The target is a DNA-binding response regulator.

Target sequence: MKIKCLLVDDEPLAIKLLQNHLAQLDAFEVVATCSTAVKALELLRTLAVDLMFLDIEMPQIKGIDFLKGLKDPPAVIITTAYREYAIDGYDLDIIDYLLKPITFERFFKAVDRYLRSRNAENPVTAVATQNSYLFLKSGLRSHRLNMADILYIESIKDDIRVVYENSSINIKYKISDLETDIRLFSLLRVHRSFIVNMAKMTSFTANDIAIGNKTIPIGPNYKAYVLRKLQELRLNL

Starting minibinder sequence: MTAAERKRMGENAIIFVWFKLKETRRLMREHGLEGTAEERRLWRENLARIKRLSRQVGNLEEQVEWMRQVNKL

Backbone model:
């Protein structure tokens, strides 16, 4: 039985792009599209929907609070035009966040993540994916960071820049305040200005670590500790 | 590759150009370049390109025109 999808976006071309992506996958069907949160809520109460693609920038949507009244809310893939993003309503099954325009590669990765979460008889796999995040409060806004997907974090004046494979987010936050929180993840501070994801590095030298397209220096005060951690990884191959 | 697959690929290419143009215009406006001759020229040239491509690939002209009018482009 096909996975029933709802597309919610006030831009017709955004809807068309998602329809074209979904048309390449036999396991999925679009059961409705709409351009407003009010219509989306009506459709969710009258149709069986497994997966919703939701544009967070639509007029009259203030987060995803309109879903809180539903008995059985769908899984959600959020679409957005902005690289910086914060979300309210944290009890929903949010599978992924897709930056417009949505490439087929990123779209496929998101629906594959949904398929793994839907068909998992192993809740550890689904929980591990969803439990790899951290909330950072900056002023009145809380940011949810998927820590497993971070490539590196850079300190820029009073801000941190959290860099992902195809996006980044700037948060007014001190990099030193992250140091305790990152100990629970594969993240390591290697420089006064850099935290790197050790699971994402592609190569290293005594003086730097390559992650993605970036070469990140190892700071002099971090060298002994970082080089010891790198040696431990080599020996565990 | 089927005719339907070629059509979807062409449509996606046009939609990508449209969204990239929208993003560029948003960034120009955020940096104080709204209303400049450069902004107007960029938009006109790329909109003409999108219209030419949409005629070759498929019937997206209504959607493109709607997006132009709503975004005052």
């Amino acid at each position: 039985m096909k996975i029933k999808c709802l597309l919610v976006d006030d831009e017709p071309l955004a809807i068309k792009l998602l329809q074209n992506h979904l048309a390449q996958l036999d396991a999925f069907e679009v059961v409705a599209t709409c351009s407003t949160a009010v219509k989306a809520l009506e459709l969710l109460r009258t149709l069986a929907v497994d997966l919703m693609f939701l544009d967070i920038e639509m007029p009259q949507i203030k987060g995803i609070d309109f879903l809180k009244g539903l008995k059985d809310p769908p899984a959600v893939i959020i679409t957005t035009a902005y690289r910086e993003y914060a979300i309210d309503g944290y009890d929903l099954d949010i599978i992924d966040y897709l930056l417009k325009p949505i490439t087929f590669e990123r779209f496929f990765k998101a629906v594959d993540r949904y398929l793994r979460s839907r068909n998992a008889e192993n809740p550890v796999t689904a929980v591990a994916t969803q439990n790899s995040y951290l909330f950072l409060k900056s002023g009145l806004r809380s940011h949810r960071l998927n820590m497993a997907d971070i490539l590196y974090i850079e300190s820029i004046k009073d801000d941190i820049r959290v860099v992902y494979e195809n996006s980044s987010i700037n948060i007014k936050y001190k990099i030193s305040d992250l140091e305790t929180d990152i100990r629970l993840f594969s993240l390591l501070r290697v420089h006064r200005s850099f935290i790197v994801n050790m699971a994402k590095m592609t190569s290293f030298t005594a003086n730097d670590i390559a992650i993605g397209n970036k070469t990140i220096p190892i700071g002099p005060n971090y060298k002994a500790y970082v080089l010891r951690k790198l040696q431990e990884l080599r020996l565990n191959l | 590759m089927t005719a339907a697959e070629r059509k979807r690929m062409g449509e996606n290419a046009i939609i990508f150009v449209w969204f990239k143009l929208k993003e560029t215009r948003r960034l120009m406006r955020e940096h104080g370049l709204e209303g400049t001759a450069e902004e107007r020229r960029l938009w006109r040239e790329n909109l003409a390109r999108i219209k030419r491509l949409s005629r070759q690939v498929g019937n997206l002209e209504e959607q493109v025109e709607w997006m132009r009018q709503v975004n005052k482009l």

All structures and changes in binding described here are computed predictions, not experimental observations.

## Variant 1

Swap in F19N/Q63Y/W66Y and the predicted binding ends up far weaker. In the starting design, which remains the baseline, binder Phe19 on helix 1 rests against target Glu11, Leu13, Ala14 and Pro101. On helix 3, Gln63 meets target Leu13 and Trp66 meets target Pro12. The variant has no reliable placement on the target. A small, polar asparagine plausibly cannot fill the ring's largely nonpolar site, although the other replacements may contribute.

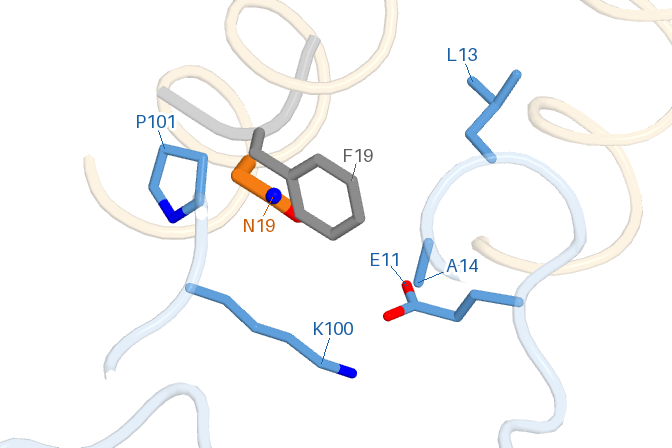
F19N laid onto the baseline pose beside target Glu11, Leu13, Ala14, Lys100 and Pro101, with the old side chain gray, the new one orange and target residues blue. The close-ups each come from a single predicted structure, whose polar contacts are dashed; the text counts only contacts that most of the models share.

## Variant 2

Where F19N/M67F is made, the computed affinity drops steeply. Binder Met67 lies against target Glu11 and Leu13 in the baseline, but the variant's contacts are too uncertain to describe. The replacement shared with variant 1 casts suspicion on Asn19, without clearing the bulkier Phe67.

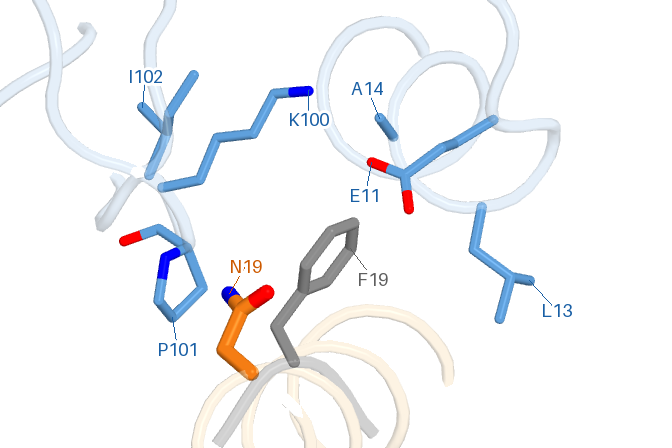
F19N laid onto the baseline pose, with target Glu11, Leu13, Ala14 and Lys100 to Ile102.

## Variant 3

Versus the baseline, M9E/A13R is predicted to be much the stronger binder. Neither helix 1 position holds a steady contact with the target, before or after, but the binder shifts. Its Trp18 gains target Glu11, and its Gln69 reaches target Pro12 and Leu13. Meanwhile, its Phe19 leaves target Glu11 and Leu13, and its Trp66 leaves target Pro12. The new charged side chains may act indirectly on how the helices sit, though the contacts do not show how. Both are carried into the new baseline.

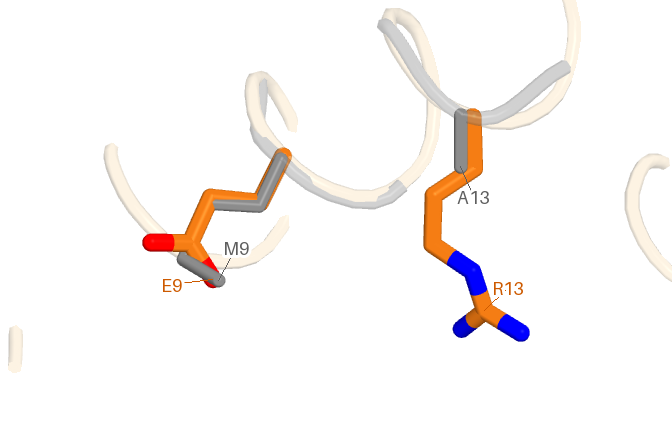
M9E/A13R, with no target residue near enough to be drawn.

## Variant 4

Relative to the baseline, R8W/K22Y/R26V is expected to strongly disfavor complex formation. Binder Arg8 lies along target Asn20 and Ala23, Lys22 forms a salt bridge with target Glu11, and Arg26 touches target Tyr82. With all three positive charges removed, no dependable bound arrangement emerges. Tyrosine cannot reproduce the salt bridge, which is one possible cause among several.

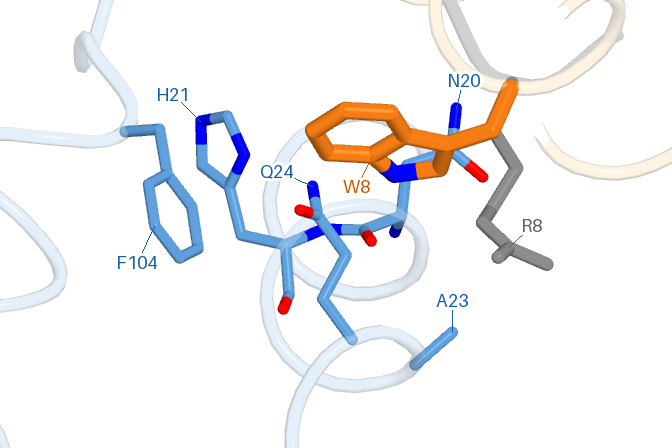
R8W laid onto the baseline pose, with target Asn20, His21, Ala23, Gln24 and Phe104.

## Variant 5

Swap in F19Q/Q69I and the design ends up a far weaker binder in the prediction. Binder Phe19 now sits among target Ala14, Lys100 and Pro101, while Gln69 covers target Pro12 and Leu13. The variant cannot be placed with confidence. Glutamine, like asparagine, offers an amide where a flat hydrophobic face seems preferred, but the effect of Ile69 cannot be separated out.

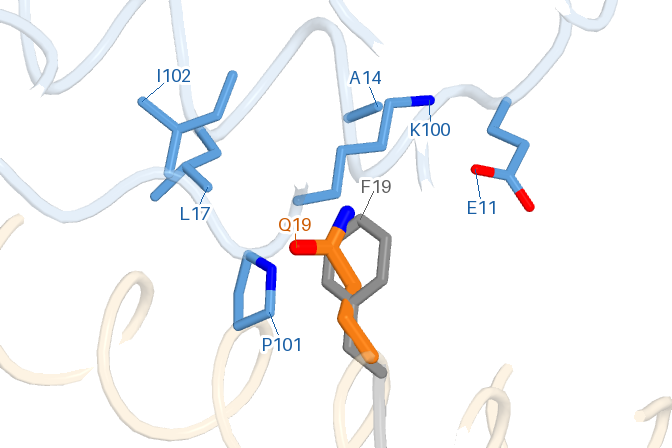
F19Q with target Glu11, Ala14, Leu17 and Lys100 to Ile102.

## Variant 6

Where M1Q/L27R/W66Y is made, the modelled affinity climbs sharply. Binder Tyr66 rests on target Leu13, as Trp66 does in the preceding baseline, so an aromatic ring still covers the leucine. Positions 1 and 27 make no lasting target contact in either form. The contacts do not explain the gain, and no single replacement can claim it. All three enter the baseline.

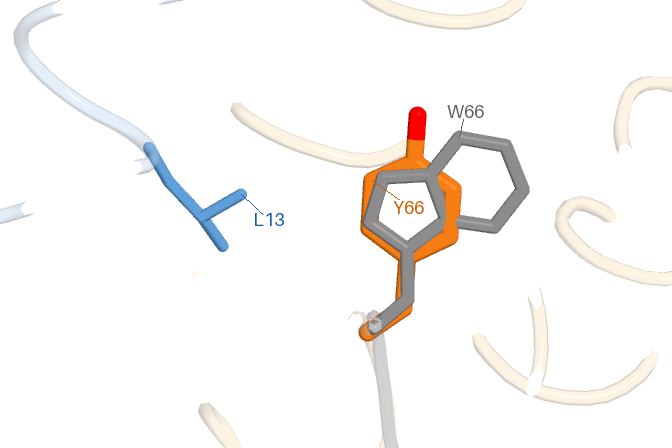
W66Y beside target Leu13, with the old binder laid onto the new pose.

## Variant 7

Versus the baseline, I15M/F19I/R27P is computed to be by far the weaker binder. The branched side chain of binder Ile15 fits against target Leu13, Lys16 and Leu17, one helical turn from Phe19. The variant reshapes both hydrophobic residues and has no well-defined binding position. Arg27 has no steady target contact to lose, but proline lacks a backbone amide hydrogen and may disrupt helix 1.

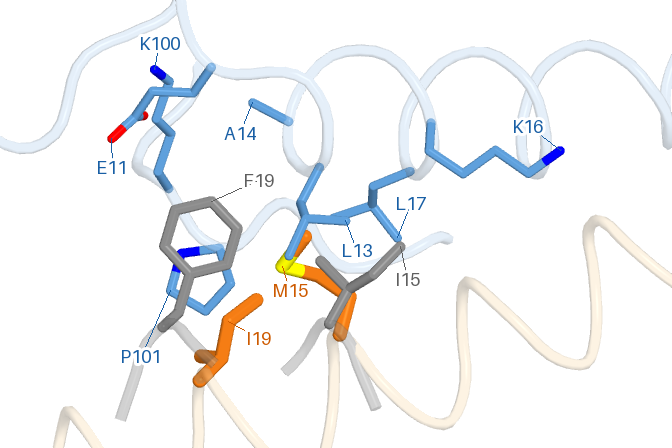
I15M/F19I laid onto the baseline pose, with target Glu11, Leu13, Ala14, Lys16, Leu17, Lys100 and Pro101.

## Variant 8

Relative to the baseline, E11N/F19I is predicted to heavily disfavor association. The binder's own Glu11 makes a salt bridge with target Lys16 and a hydrogen bond with target Asn20. Shorter, neutral asparagine cannot keep the charge pairing, and isoleucine at 19, though hydrophobic, lacks a ring to lay against target Pro101. Either change could explain why no convincing complex emerges.

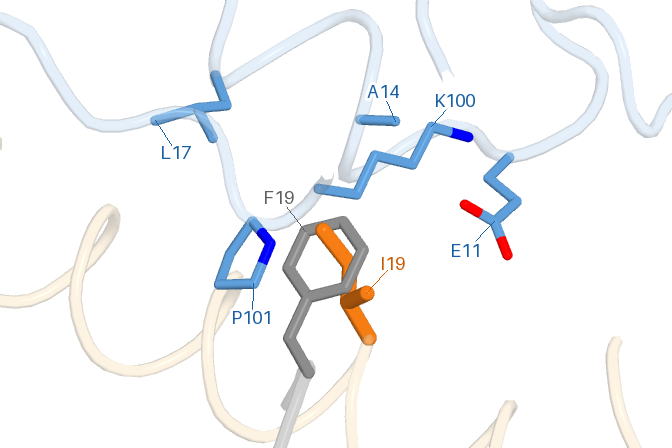
F19I with target Glu11, Ala14, Leu17, Lys100 and Pro101.

## Variant 9

Swap in R8N/R27Y and the computed binding ends up much weaker. Of the two binder arginines, only Arg8 steadily touches the target, at Asn20 and Ala23. The variant's placement is uncertain even with Phe19 intact. Losing the reach or charge of Arg8 is a reasonable explanation, but Arg27 arrived with an earlier gain and could matter indirectly.

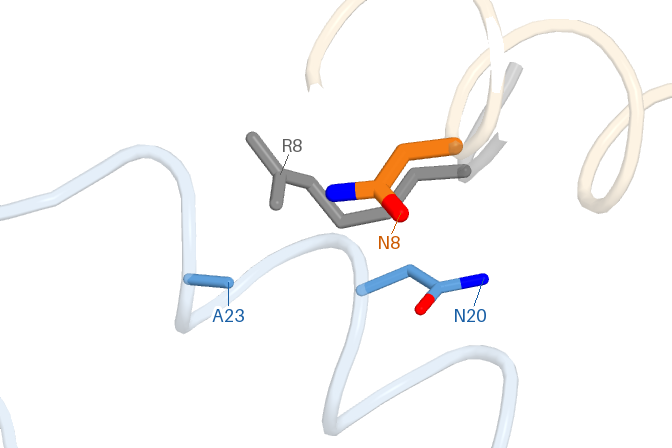
R8N with target Asn20 and Ala23.

## Variant 10

Where F19Y/R27L/E30A is made, the predicted affinity falls a long way. Binder Tyr19 keeps target Lys100 and Pro101 and adds a hydrogen bond to target Glu11. However, it gives up target Ala14, and binder Trp18 loses its contact with target Glu11. Accommodating the hydroxyl may cost more in packing and lost hydration than the new bond returns. Positions 27 and 30 remain without steady contacts, though an indirect effect is possible.

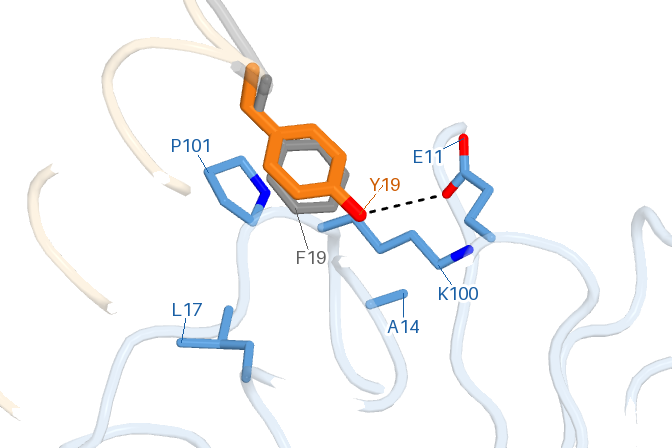
F19Y with target Glu11, Ala14, Leu17, Lys100 and Pro101.

## Variant 11

Versus the baseline, F16M/W18Y is expected to be the weaker binder, by a smaller margin than the earlier losses. Binder Phe16 spans target Leu17, on a helix, and Pro101, Ile102 and Thr103, on a loop. Met16 retains only Pro101 and Thr103. Binder Tyr18 keeps target Leu13 but hydrogen-bonds to target Glu11 instead of lying against it. Both new side chains are smaller, so reduced nonpolar coverage is a likely cause.

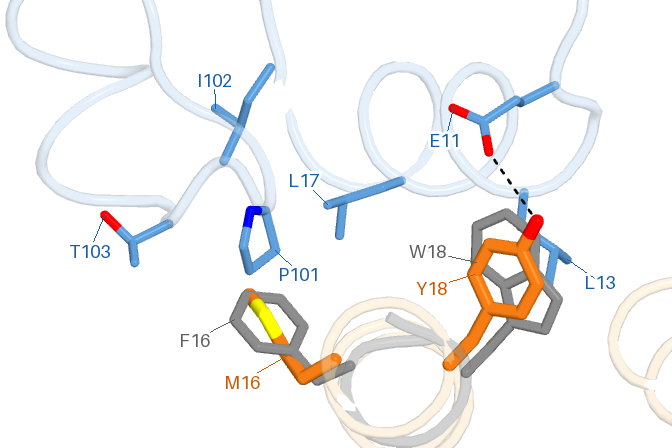
F16M/W18Y with target Glu11, Leu13, Leu17 and Pro101 to Thr103.

## Variant 12

Relative to the baseline, I15V/E23L/Y66L greatly disfavors the modelled complex. Binder Val15, a carbon smaller than isoleucine, holds target Leu13 and Leu17 but loses Lys16. Leu66 still meets target Leu13, and Leu23 grazes target Ala81 where Glu23 has no steady partner. The binder also shifts, and its Arg26 gains a hydrogen bond to target Tyr82. These peripheral additions may be too little to offset looser packing at the center.

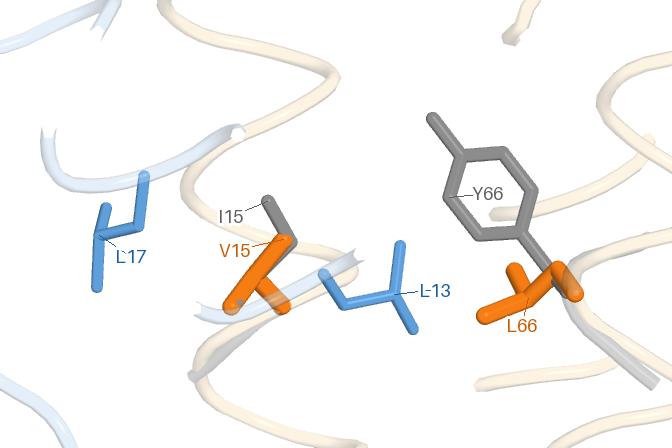
I15V/Y66L beside target Leu13 and Leu17, with the old binder laid onto the new pose.

## Variant 13

Swap in R8M/F19R/E23M and the binder is predicted to end up far weaker. It has no trustworthy bound position. Methionine removes the charge of binder Arg8 beside target Asn20 and Ala23, while Arg19 would bring a positive charge into the ring's site next to target Lys100. Both are likelier causes than the loss of Glu23, which has no regular target contact.

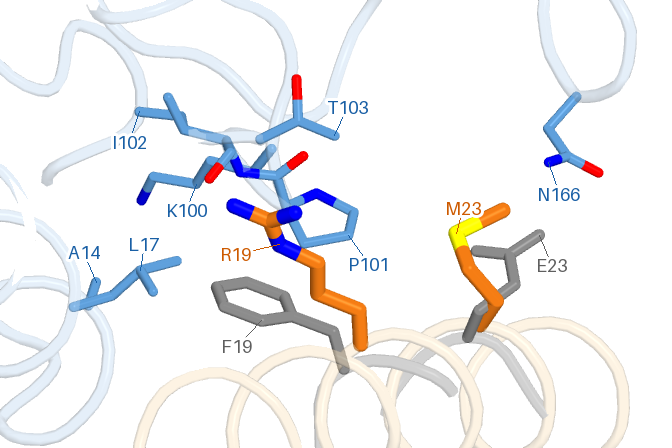
F19R/E23M laid onto the baseline pose, with target Ala14, Leu17, Lys100 to Thr103 and Asn166.

## Variant 14

Where N12G/F19E is made, the expected affinity plunges. In the baseline, binder Asn12 touches target Leu17 and hydrogen-bonds to target Asn20. Glycine removes that side chain and tends to loosen helices. Glu19 could in principle pair with target Lys100, yet no clear complex emerges, consistent with a site that prefers a nonpolar ring to either charge.

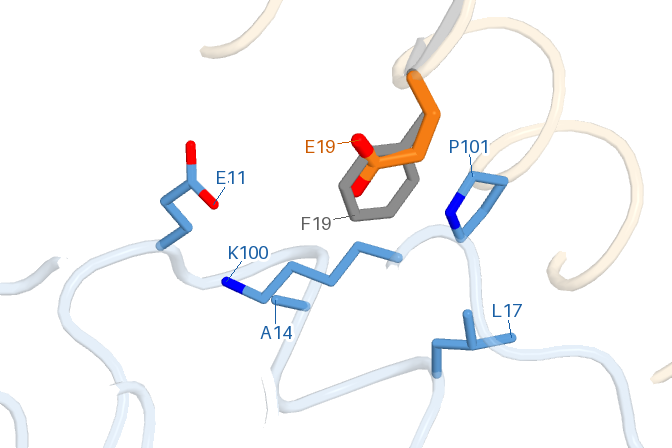
F19E laid onto the baseline pose, with target Glu11, Ala14, Leu17, Lys100 and Pro101.

## Variant 15

Versus the baseline, N12V/Q69Y is modelled as a much weaker binder. Its position on the target is unresolved. Valine cannot supply the hydrogen bond from binder Asn12 to target Asn20, and tyrosine may be too bulky where Gln69 meets target Pro12 and Leu13. Each position has now featured in two large losses, but never alone.

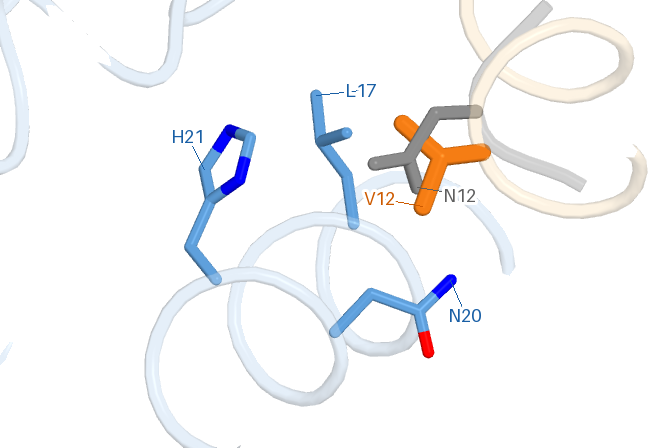
N12V laid onto the baseline pose, with target Leu17, Asn20 and His21.

## Variant 16

Relative to the baseline, E9M/E45A/Y66W seems to leave predicted complex formation about the same. Binder positions 9 and 45, the latter on helix 2, lack steady target contacts before and after. Trp66 only brushes target Leu13, against which Tyr66 sits more fully. Unless the replacements offset one another, neither Glu9 nor Tyr66 is essential to the earlier gains. The baseline is kept.

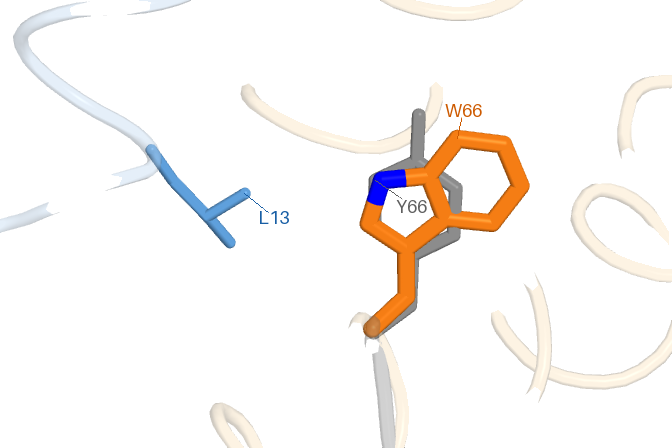
Y66W beside target Leu13.

## Variant 17

Swap in R8G/E11Y and the modelled binding ends up far weaker. Glycine removes the side chain with which binder Arg8 reaches target Asn20 and Ala23, and tyrosine cannot replace the salt bridge from binder Glu11 to target Lys16. The variant has no reliable placement although its hydrophobic residues remain, suggesting that this polar end of helix 1 helps to position the binder.

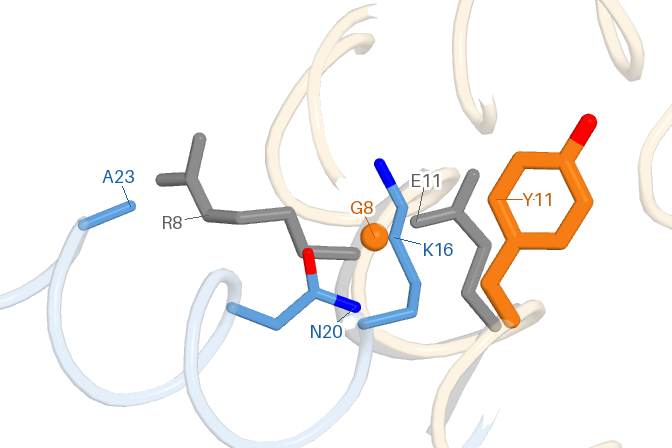
R8G/E11Y laid onto the baseline pose, with target Lys16, Asn20 and Ala23.

## What the target wants

The best design is variant 6, which carries M1Q/M9E/A13R/L27R/W66Y and is predicted to bind far better than the starting design.

Final sequence: QTAAERKREGENRIIFVWFKLKETRRRMREHGLEGTAEERRLWRENLARIKRLSRQVGNLEEQVEYMRQVNKL

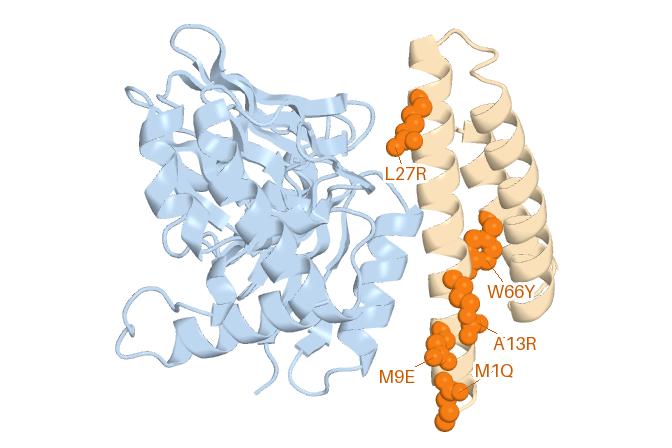
The final complex, with the target pale blue, the binder pale orange and side chains that differ from the start shown as orange spheres.

The predictions favor a hydrophobic face on binder helix 1 that spans the target helix bearing Leu13 and Leu17 and the loop from Lys100 to Thr103. On the binder, this means isoleucine at 15 and large aromatic side chains in Phe16, Trp18 and Phe19. Polar residues flank that face: binder Arg8 and Asn12 meet target Asn20, binder Glu11 pairs with target Lys16, and binder Lys22 pairs with target Glu11. From helix 3, Gln69 covers target Pro12 and Leu13, while position 66 appears to accept tyrosine or tryptophan.

The predictions disfavor variants that shrink the central side chains, remove the flanking charges and hydrogen bonds, or put glycine or proline into helix 1. Every variant that replaces Phe19 fares far worse, whether the newcomer is an amide, a charged residue, isoleucine or even tyrosine. Because the replacements always come in groups, these preferences remain inferences. Both predicted gains keep the contact residues of helix 1 and include charged replacements elsewhere on that helix, which favors preserving the binding face and varying the positions around it.